The site on the DUF4180 domain-containing protein poses a mixed chemical problem: exposed aromatic and aliphatic groups, spread over helices and loops, lie among charged and polar ones. A binder must cover the former without leaving the latter stripped of water and unpaired. The binder here is a nanobody, examined through a ranked series of variants. All structures and binding effects are predicted; none is measured.

Target sequence: MPDVVRTRHGATVLMCAEDGPPITDEQSAVDLIGTLWGQDVRWLVLPVARLSEDFLVLRTRVAGAVVQKFQQYGFAVAVVGDITEQVAASTALRDFVYESNRGRQLWFVADEAELDARLSAAA

Starting nanobody: QLQLVESGGGLVQAGGSMRLSCAASGSLDDVFAGWHRQAPGKQRELVAAILEGTGFYDDSVKGRFTISRDNTKNTVYLQMNSLKVEDTAVYYCARNEFPKGGKWYWGQGTQVTVSS

Folding the sequences together gives this model.
């Protein structure tokens, strides 16, 4: 499935497919950004399956590096998928998700319904 | 006022090679820079672009063209190999303040003519 640009609740978002190239590091983030030249995309919507397993393991610093690269070029990121087990196993991840979800740069949402609720409230 | 100056165009036989250069009057760091082309009667189309050392290519030129950048000279290059008659066009150096609402900044263009 290709990644698809869509308008959702007044925001232009890139809906990333689960089976696209994994986002594992700064270079893979740059590769994704490069596909968007000239498009006015605000949010990158990344299913959990598109991310490396290390993304949710904070001591690897993968999430920080990837998100910071997207932020450098003005993108906000929404991670979509069930991370209940990972959050239950790591207090650091739980706190990171809680603080991230209080902002407008990085969201962790369970599904597209929660994504839509947040996009609508932010509009 | 960023200025973009292309050079290196001309006449070449099919199968040949040519290298285009684009010198910028200002920094190309943290921007999308690249090349578009416009053949007679056609719309301007993206050929290749570069962001942070990674090149992105139109399918029609993949494997034949290579984009590169020298940030110390604020210069972008397009190496064109295995040229085909359909590559004949005016080639424009371009820059975009990617990603949000970026405006394209264009050079004056350089003619590339590929003869059979």
């Amino acid at each position: 499935m290709p990644d698809v640009v869509r308008t959702r609740h007044g925001a232009t978002v890139l809906m990333c497919a689960e089976d696209g190239p994994p986002i594992t590091d700064e270079q893979s983030a740059v590769d994704l950004i490069g596909t968007l030249w000239g498009q006015d995309v605000r949010w990158l919507v990344l299913p959990v399956a598109r991310l490396s397993e290390d993304f949710l393991v904070l001591r690897t610093r993968v999430a920080g590096a990837v998100v910071q690269k997207f932020q450098q070029y003005g993108f906000a990121v929404a991670v979509v998928g069930d991370i209940t087990e990972q959050v239950a196993a790591s207090t650091a991840l739980r706190d990171f998700v809680y603080e991230s979800n209080r902002g407008r740069q990085l969201w962790f949402v369970a599904d597209e319904a929660e994504l839509d609720a947040r996009l609508s409230a932010a509009a | 006022q960023l200025q973009l100056v292309e050079s290196g165009g001309g006449l070449v036989q099919a199968g040949g090679s040519m290298r285009l250069s684009c010198a910028a009057s200002g920094s190309l760091d943290d921007v999308f820079a690249g090349w578009h082309r416009q053949a007679p009667g056609k719309q301007r189309e993206l050929v290749a672009a570069i962001l942070e050392g990674t090149g992105f290519y139109d399918d029609s030129v993949k494997g034949r063209f290579t984009i590169s950048r020298d940030n110390t000279k604020n210069t972008v290059y397009l190496q064109m190999n295995s040229l085909k008659v359909e590559d004949t066009a005016v080639y424009y150096c371009a820059r975009n303040e990617f990603p949000k609402g970026g405006k394209w900044y264009w050079g004056q263009g350089t003619q590339v003519t590929v003869s059979s």

Numbering is sequential along each chain, not by an antibody scheme, and residues belong to the binder unless assigned to the target. Each variant is built on and compared with the reference, the best design so far.

## Variant 1

In terms of predicted binding, p.Thr54Ser + p.Phe98Tyr leaves the binder on par with the reference, which is retained. In CDR2, Ser54 keeps the hydrogen bond to target Gln27 and adds one to target Asp31. In CDR3, Tyr98 loses the steady packing of Phe98 against target Leu36, Trp37 and Phe75. Gain and loss may cancel.

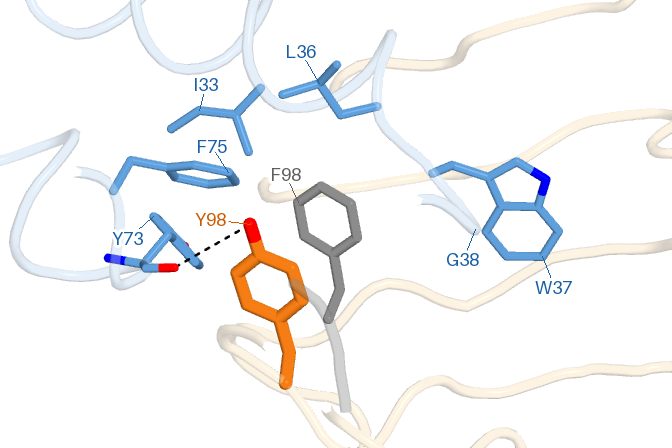
Substitution p.Phe98Tyr (old side chain gray, new orange) with target Leu36, Trp37 and Phe75 (blue). In every panel, a dashed line is a polar contact in that particular model; the text follows the consensus of the predictions, so the two can differ.

## Variant 2

With p.Phe56Leu + p.Lys100Asp in place, the binder is predicted to underperform the reference and cannot be placed reliably. Phe56 in CDR2 lies against target Asp31 and Gly34, where leucine may cover the helix less well. In CDR3, Lys100 grazes target Asp40, which could repel an aspartate.

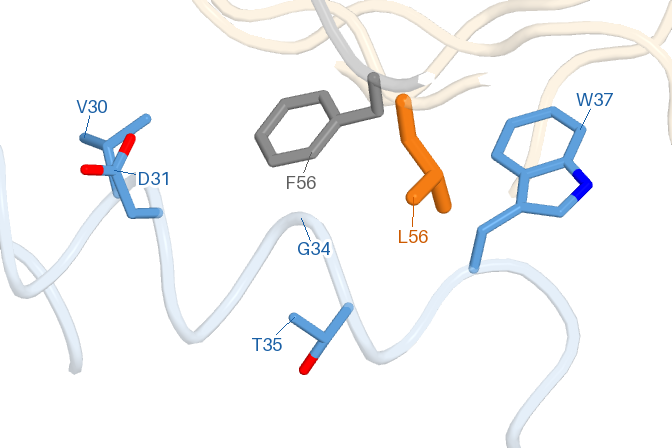
Substitution p.Phe56Leu beside target Asp31 and Gly34.

## Variant 3

For modelled binding, p.Phe32Trp + p.Glu52Trp is very harmful, leaving no dependable pose. Phe32 in CDR1 rests on target Gly34 and Trp37, while Glu52 in CDR2 forms a salt bridge with target Lys69 and a hydrogen bond to target Tyr73. The indoles may crowd the interface, and Trp52 cannot supply the charge.

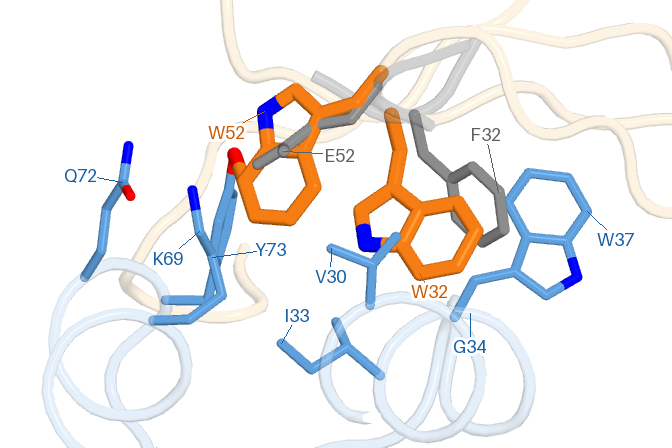
Substitutions p.Phe32Trp + p.Glu52Trp with target Gly34, Trp37, Lys69 and Tyr73.

## Variant 4

The p.Leu51Ile change seems to hurt predicted binding. Leu51 in CDR2 nestles among target Val30, Ile33 and Tyr73; with isoleucine, the placement of the binder becomes uncertain. Since these isomers are similarly hydrophobic, the likely cause is shape, as isoleucine branches nearer the backbone.

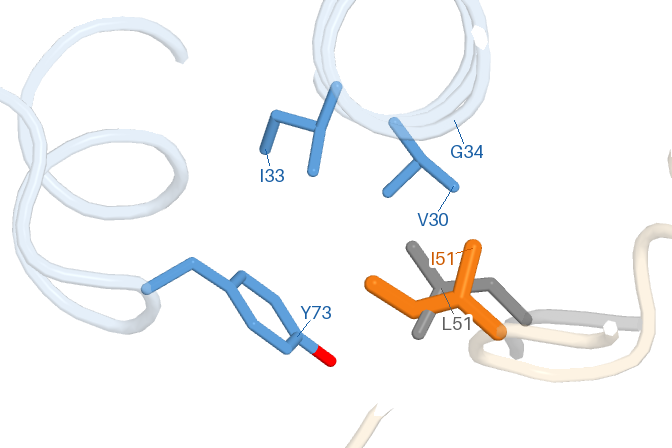
Substitution p.Leu51Ile among target Val30, Ile33 and Tyr73.

## Variant 5

Applied to the reference, p.Phe98Glu is expected to disfavor binding. No reliable complex emerges, plausibly because a carboxylate is costly to desolvate against target Leu36, Trp37 and Phe75, the nonpolar patch that Phe98 covers.

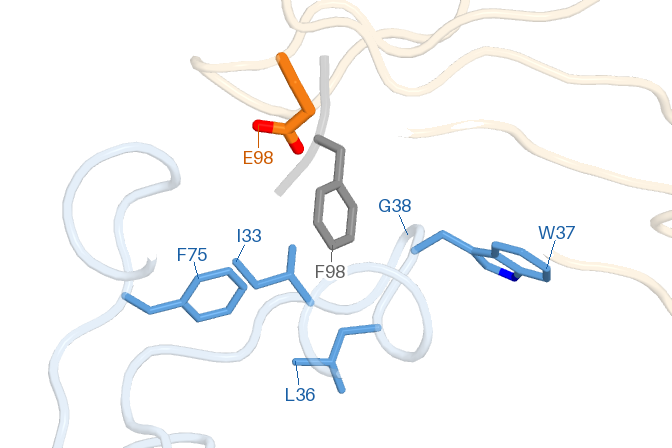
Substitution p.Phe98Glu, laid onto the reference pose, near target Leu36, Trp37 and Phe75.

## Variant 6

In terms of predicted binding, p.Phe32Ser + p.Phe98Thr makes the binder inferior to the reference. Both phenyl rings adjoin target Trp37, and small polar replacements probably leave it poorly covered. The new pose is uncertain, and the two effects cannot be separated.

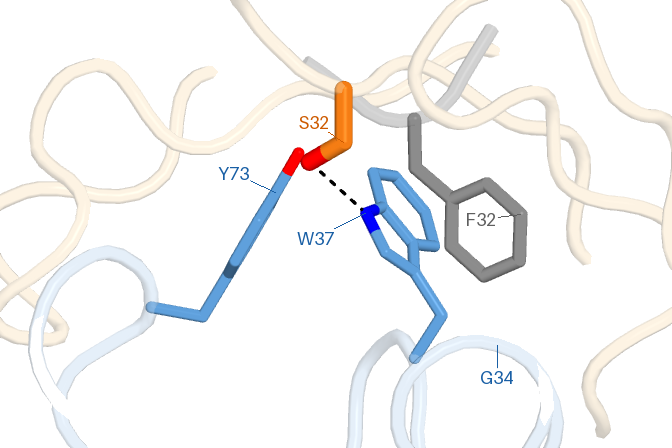
Substitution p.Phe32Ser beside target Gly34 and Trp37.

## Variant 7

With p.Phe32Met in place, the binder is predicted to outperform the reference and replaces it. Met32 preserves the contacts with target Gly34 and Trp37. In CDR3, Asn96 now touches target Gly38 and hydrogen-bonds to its backbone, while Phe98 reaches target Tyr73. A flexible but still nonpolar side chain may let the neighboring loop settle closer.

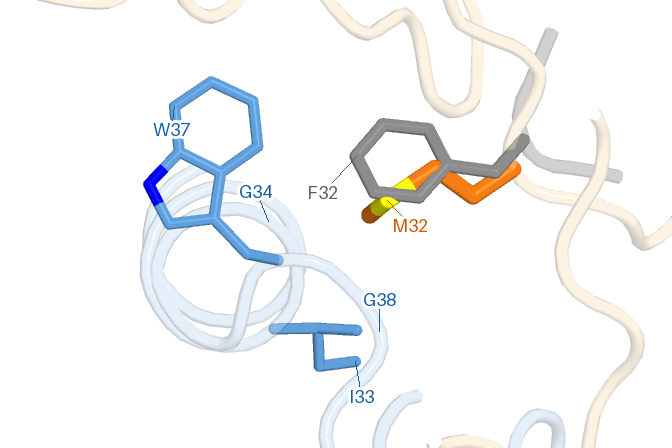
Substitution p.Phe32Met with target Gly34, Trp37 and Gly38.

## Variant 8

For computed binding, p.Asp30Asn + p.Trp104Thr is beneficial, and both substitutions are carried forward. In CDR1, Asp30 only skims target Gln72 and Tyr73, whereas Asn30 hydrogen-bonds to that glutamine. In CDR3, Thr104 still contacts target Trp37 but gives up the bond Trp104 makes to its backbone.

Target Trp37 now also meets His36, Ala94 and Asn96 and parts from Leu46, while Asn96 stops packing against target Gly38. Either the new hydrogen bond or this repacking could explain the gain.

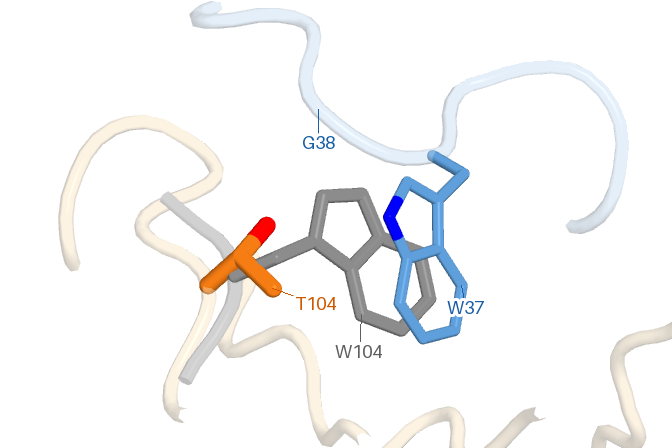
Substitution p.Trp104Thr beside target Trp37 and Gly38.

## Variant 9

The p.Met32Tyr + p.Phe56Glu change seems to hurt predicted binding severely, and no trustworthy pose remains. Tyr32 returns a rigid ring to where methionine meets target Gly34 and Trp37. Glu56 replaces aromatic packing with a negative charge that target Asp31 may repel.

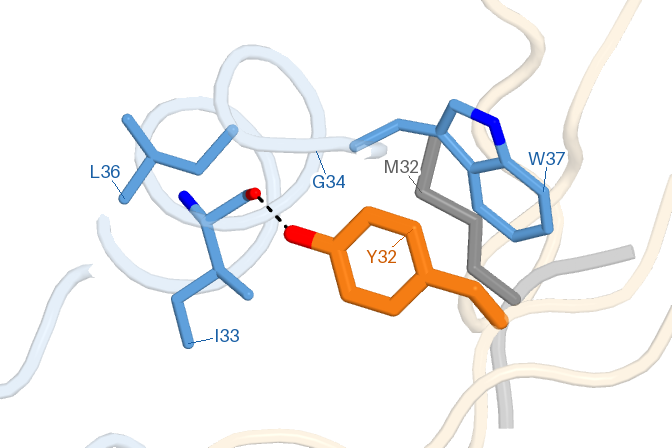
Substitution p.Met32Tyr near target Gly34 and Trp37.

## Variant 10

Applied to the reference, p.Ala33Tyr + p.Pro99Leu strongly favors predicted binding, and this variant becomes the reference. In CDR3, Leu99 packs against target Tyr73, which Pro99 by now scarcely reaches. Position 33 in CDR1 only brushes target Trp37 with either side chain. The contacts point toward added nonpolar burial by leucine, but neither substitution is tested alone.

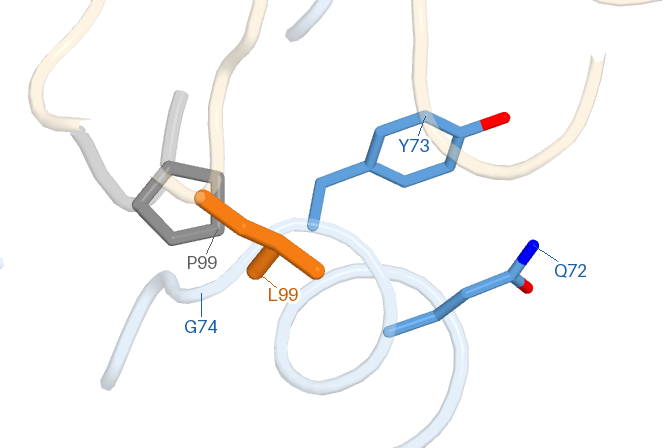
Substitution p.Pro99Leu with target Gln72, Tyr73 and Gly74.

## Variant 11

In terms of modelled binding, p.Leu51Tyr makes the binder far inferior to the reference, with no credible placement. The space between target Val30, Ile33 and Tyr73 presumably accommodates leucine but not a long, rigid phenol. As with isoleucine, shape appears to matter.

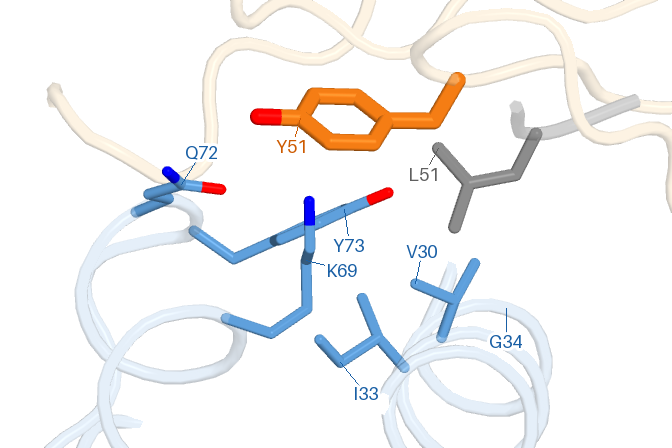
Substitution p.Leu51Tyr among target Val30, Ile33 and Tyr73.

## Variant 12

With p.Thr54Tyr + p.Leu99Thr in place, the binder is predicted to fall far below the reference. Tyr54 loses the hydrogen bond to target Gln27 and hardly engages the helix. Thr99 still contacts target Tyr73, though it offers less nonpolar surface than leucine. Either change may contribute.

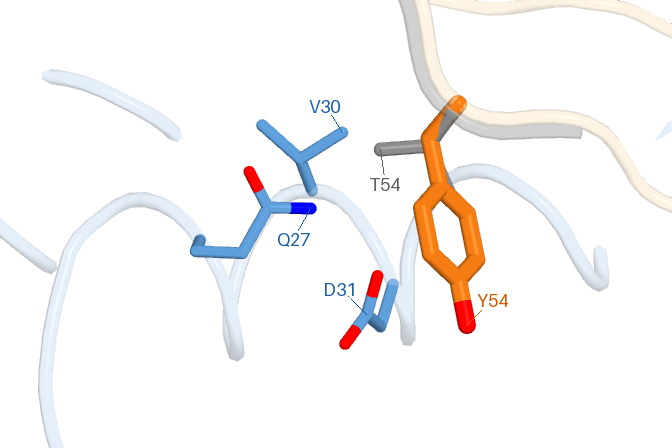
Substitution p.Thr54Tyr near target Gln27 and Asp31.

## Variant 13

For predicted binding, p.Asn30Ile is essentially inconsequential and is not kept. The hydrogen bond to target Gln72 gives way to packing on target Tyr73, suggesting that polar and nonpolar contacts are of similar value here.

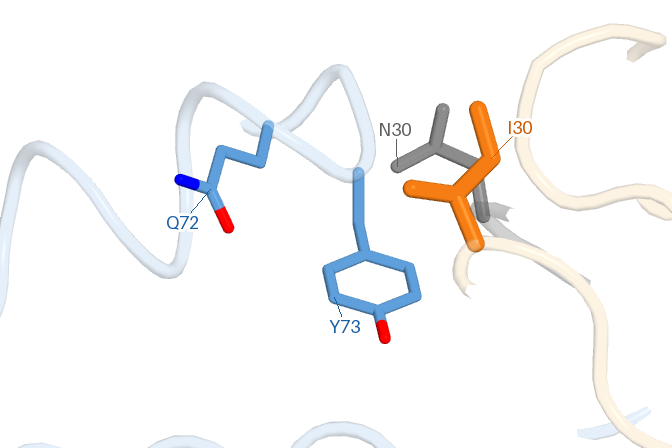
Substitution p.Asn30Ile beside target Gln72 and Tyr73.

## Variant 14

The p.Tyr33Met + p.Leu99Tyr change seems to hurt computed binding. Position 33 remains marginal to target Trp37, while Tyr99 trades leucine's packing for a glancing approach to target Tyr73 and Gly74. Asn96 loses its bond to target Gly38, and Thr104 its packing and hydrogen bond with target Trp37, suggesting a wider disturbance of CDR3.

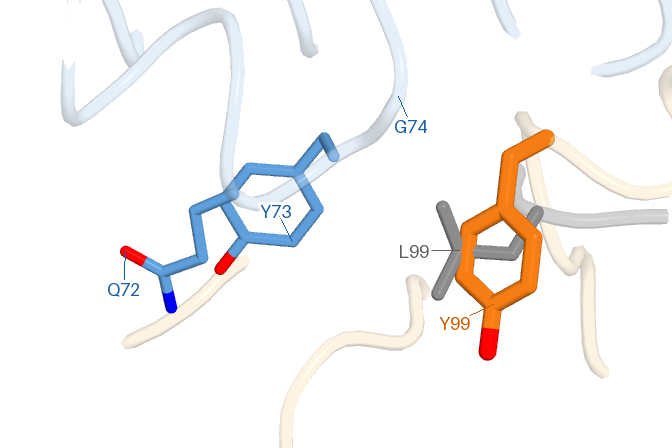
Substitution p.Leu99Tyr near target Tyr73 and Gly74.

## Variant 15

Applied to the reference, p.Asn30Gly + p.Asn96Gly is expected to disfavor binding strongly. Removing the amides eliminates hydrogen bonds to target Gln72 and the backbone of target Gly38. Target Trp37 regains Leu46 but loses packing from binder positions 96 and 104, and Phe98 leaves target Leu36. The glycines may also loosen both loops.

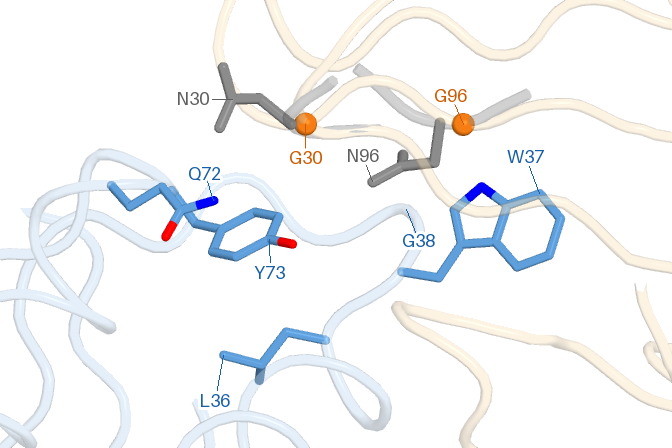
Substitutions p.Asn30Gly + p.Asn96Gly with target Trp37, Gly38 and Gln72.

## Variant 16

In terms of predicted binding, p.Asn96Thr + p.Leu99Tyr leaves the binder far behind the reference. Thr96 keeps contact with target Trp37 but lacks the bond to target Gly38, perhaps for want of reach. Tyr99 again only grazes target Tyr73, and Thr104 releases target Trp37 as Leu46 returns to it. Similar losses occur in variant 14, so Thr96 cannot be assigned the blame alone.

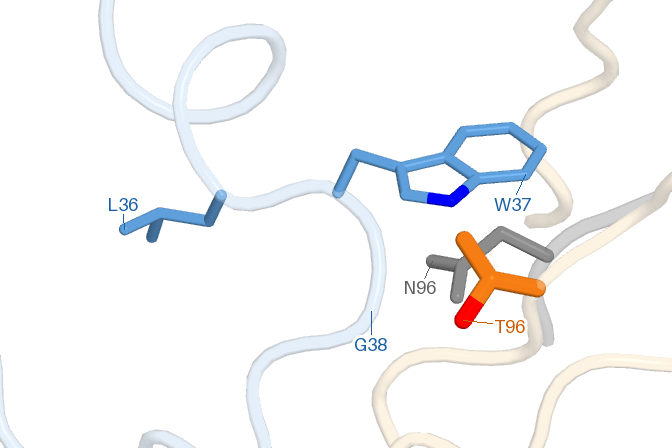
Substitution p.Asn96Thr beside target Trp37 and Gly38.

## Variant 17

With p.Leu51Val + p.Gly102Glu in place, the binder is predicted to underperform the reference by a wide margin. Val51 retains leucine's partners. In CDR3, however, a glycine that skirts target Gly38 and Gln39 becomes a glutamate pressed against target Asp40, probably causing repulsion.

Hydrogen bonds from Asn30 and Asn96 disappear, although His36 gains one to target Trp37, and Met32 shifts from target Gly34 to target Ile33. Valine branches like isoleucine and may share responsibility.

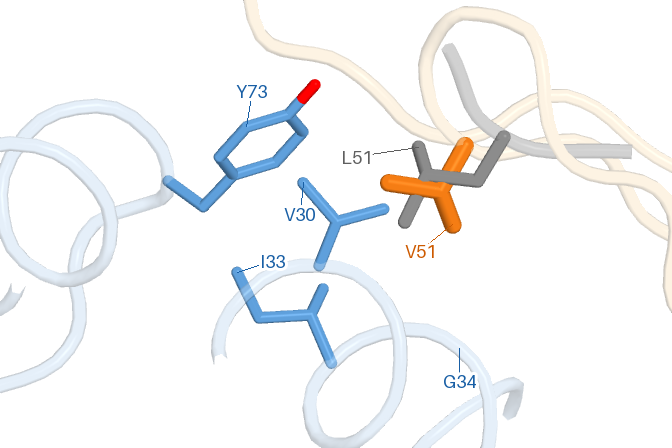
Substitution p.Leu51Val among target Val30, Ile33 and Tyr73.

## Variant 18

The p.Thr54Lys change seems to do little to predicted binding, and the reference stands. Lys54 exchanges the hydrogen bond to target Gln27 for packing and a salt bridge with target Asp31, apparently an even trade.

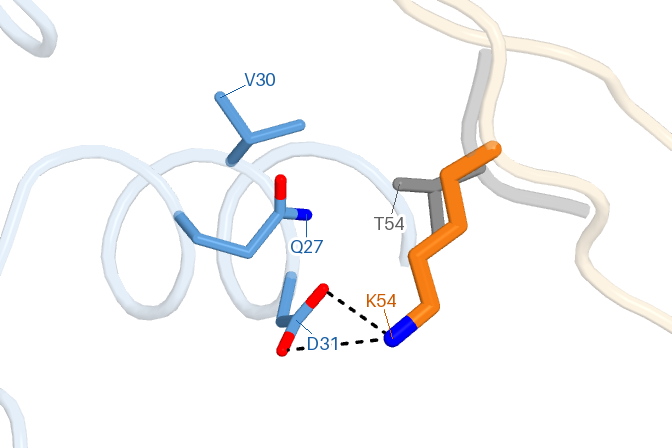
Substitution p.Thr54Lys with target Gln27 and Asp31.

## The preferred interface

The best design is variant 10, which carries p.Asp30Asn + p.Phe32Met + p.Ala33Tyr + p.Pro99Leu + p.Trp104Thr. It is predicted to bind far better than the start, and its interface is modelled with confidence.

Final sequence: QLQLVESGGGLVQAGGSMRLSCAASGSLDNVMYGWHRQAPGKQRELVAAILEGTGFYDDSVKGRFTISRDNTKNTVYLQMNSLKVEDTAVYYCARNEFLKGGKTYWGQGTQVTVSS

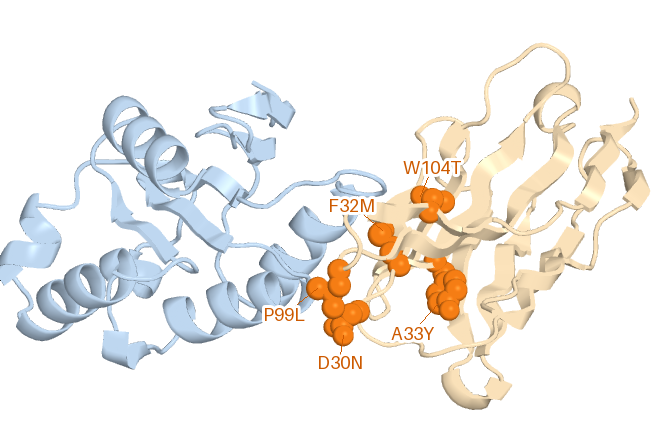
The final complex, with the target pale blue, the binder pale orange and side chains differing from the start as orange spheres.

The predictions favor a binder that encloses two target aromatics. Target Trp37 is surrounded by flexible Met32 together with His36, Ala49, Ala94, Asn96 and compact Thr104, and Asn96 also bonds to the backbone of target Gly38. Target Tyr73 is met by leucines at 51 and 99 and by Phe98, whose nonpolar ring also covers target Ile33, Leu36 and Phe75. Alongside, the favored design keeps an acid at 52 for target Lys69 and a flat ring at 56 over target Gly34. Positions 30 and 54 are more tolerant, apparently provided the side chain finds a partner.

Single substitutions argue against isoleucine or tyrosine at 51 and a carboxylate at 98. Less certainly, since the evidence comes from pairs, the predictions disfavor acids near target Asp31 or Asp40, large rings or serine at 32, tyrosine at 54 or 99, and removal of the amide at 96.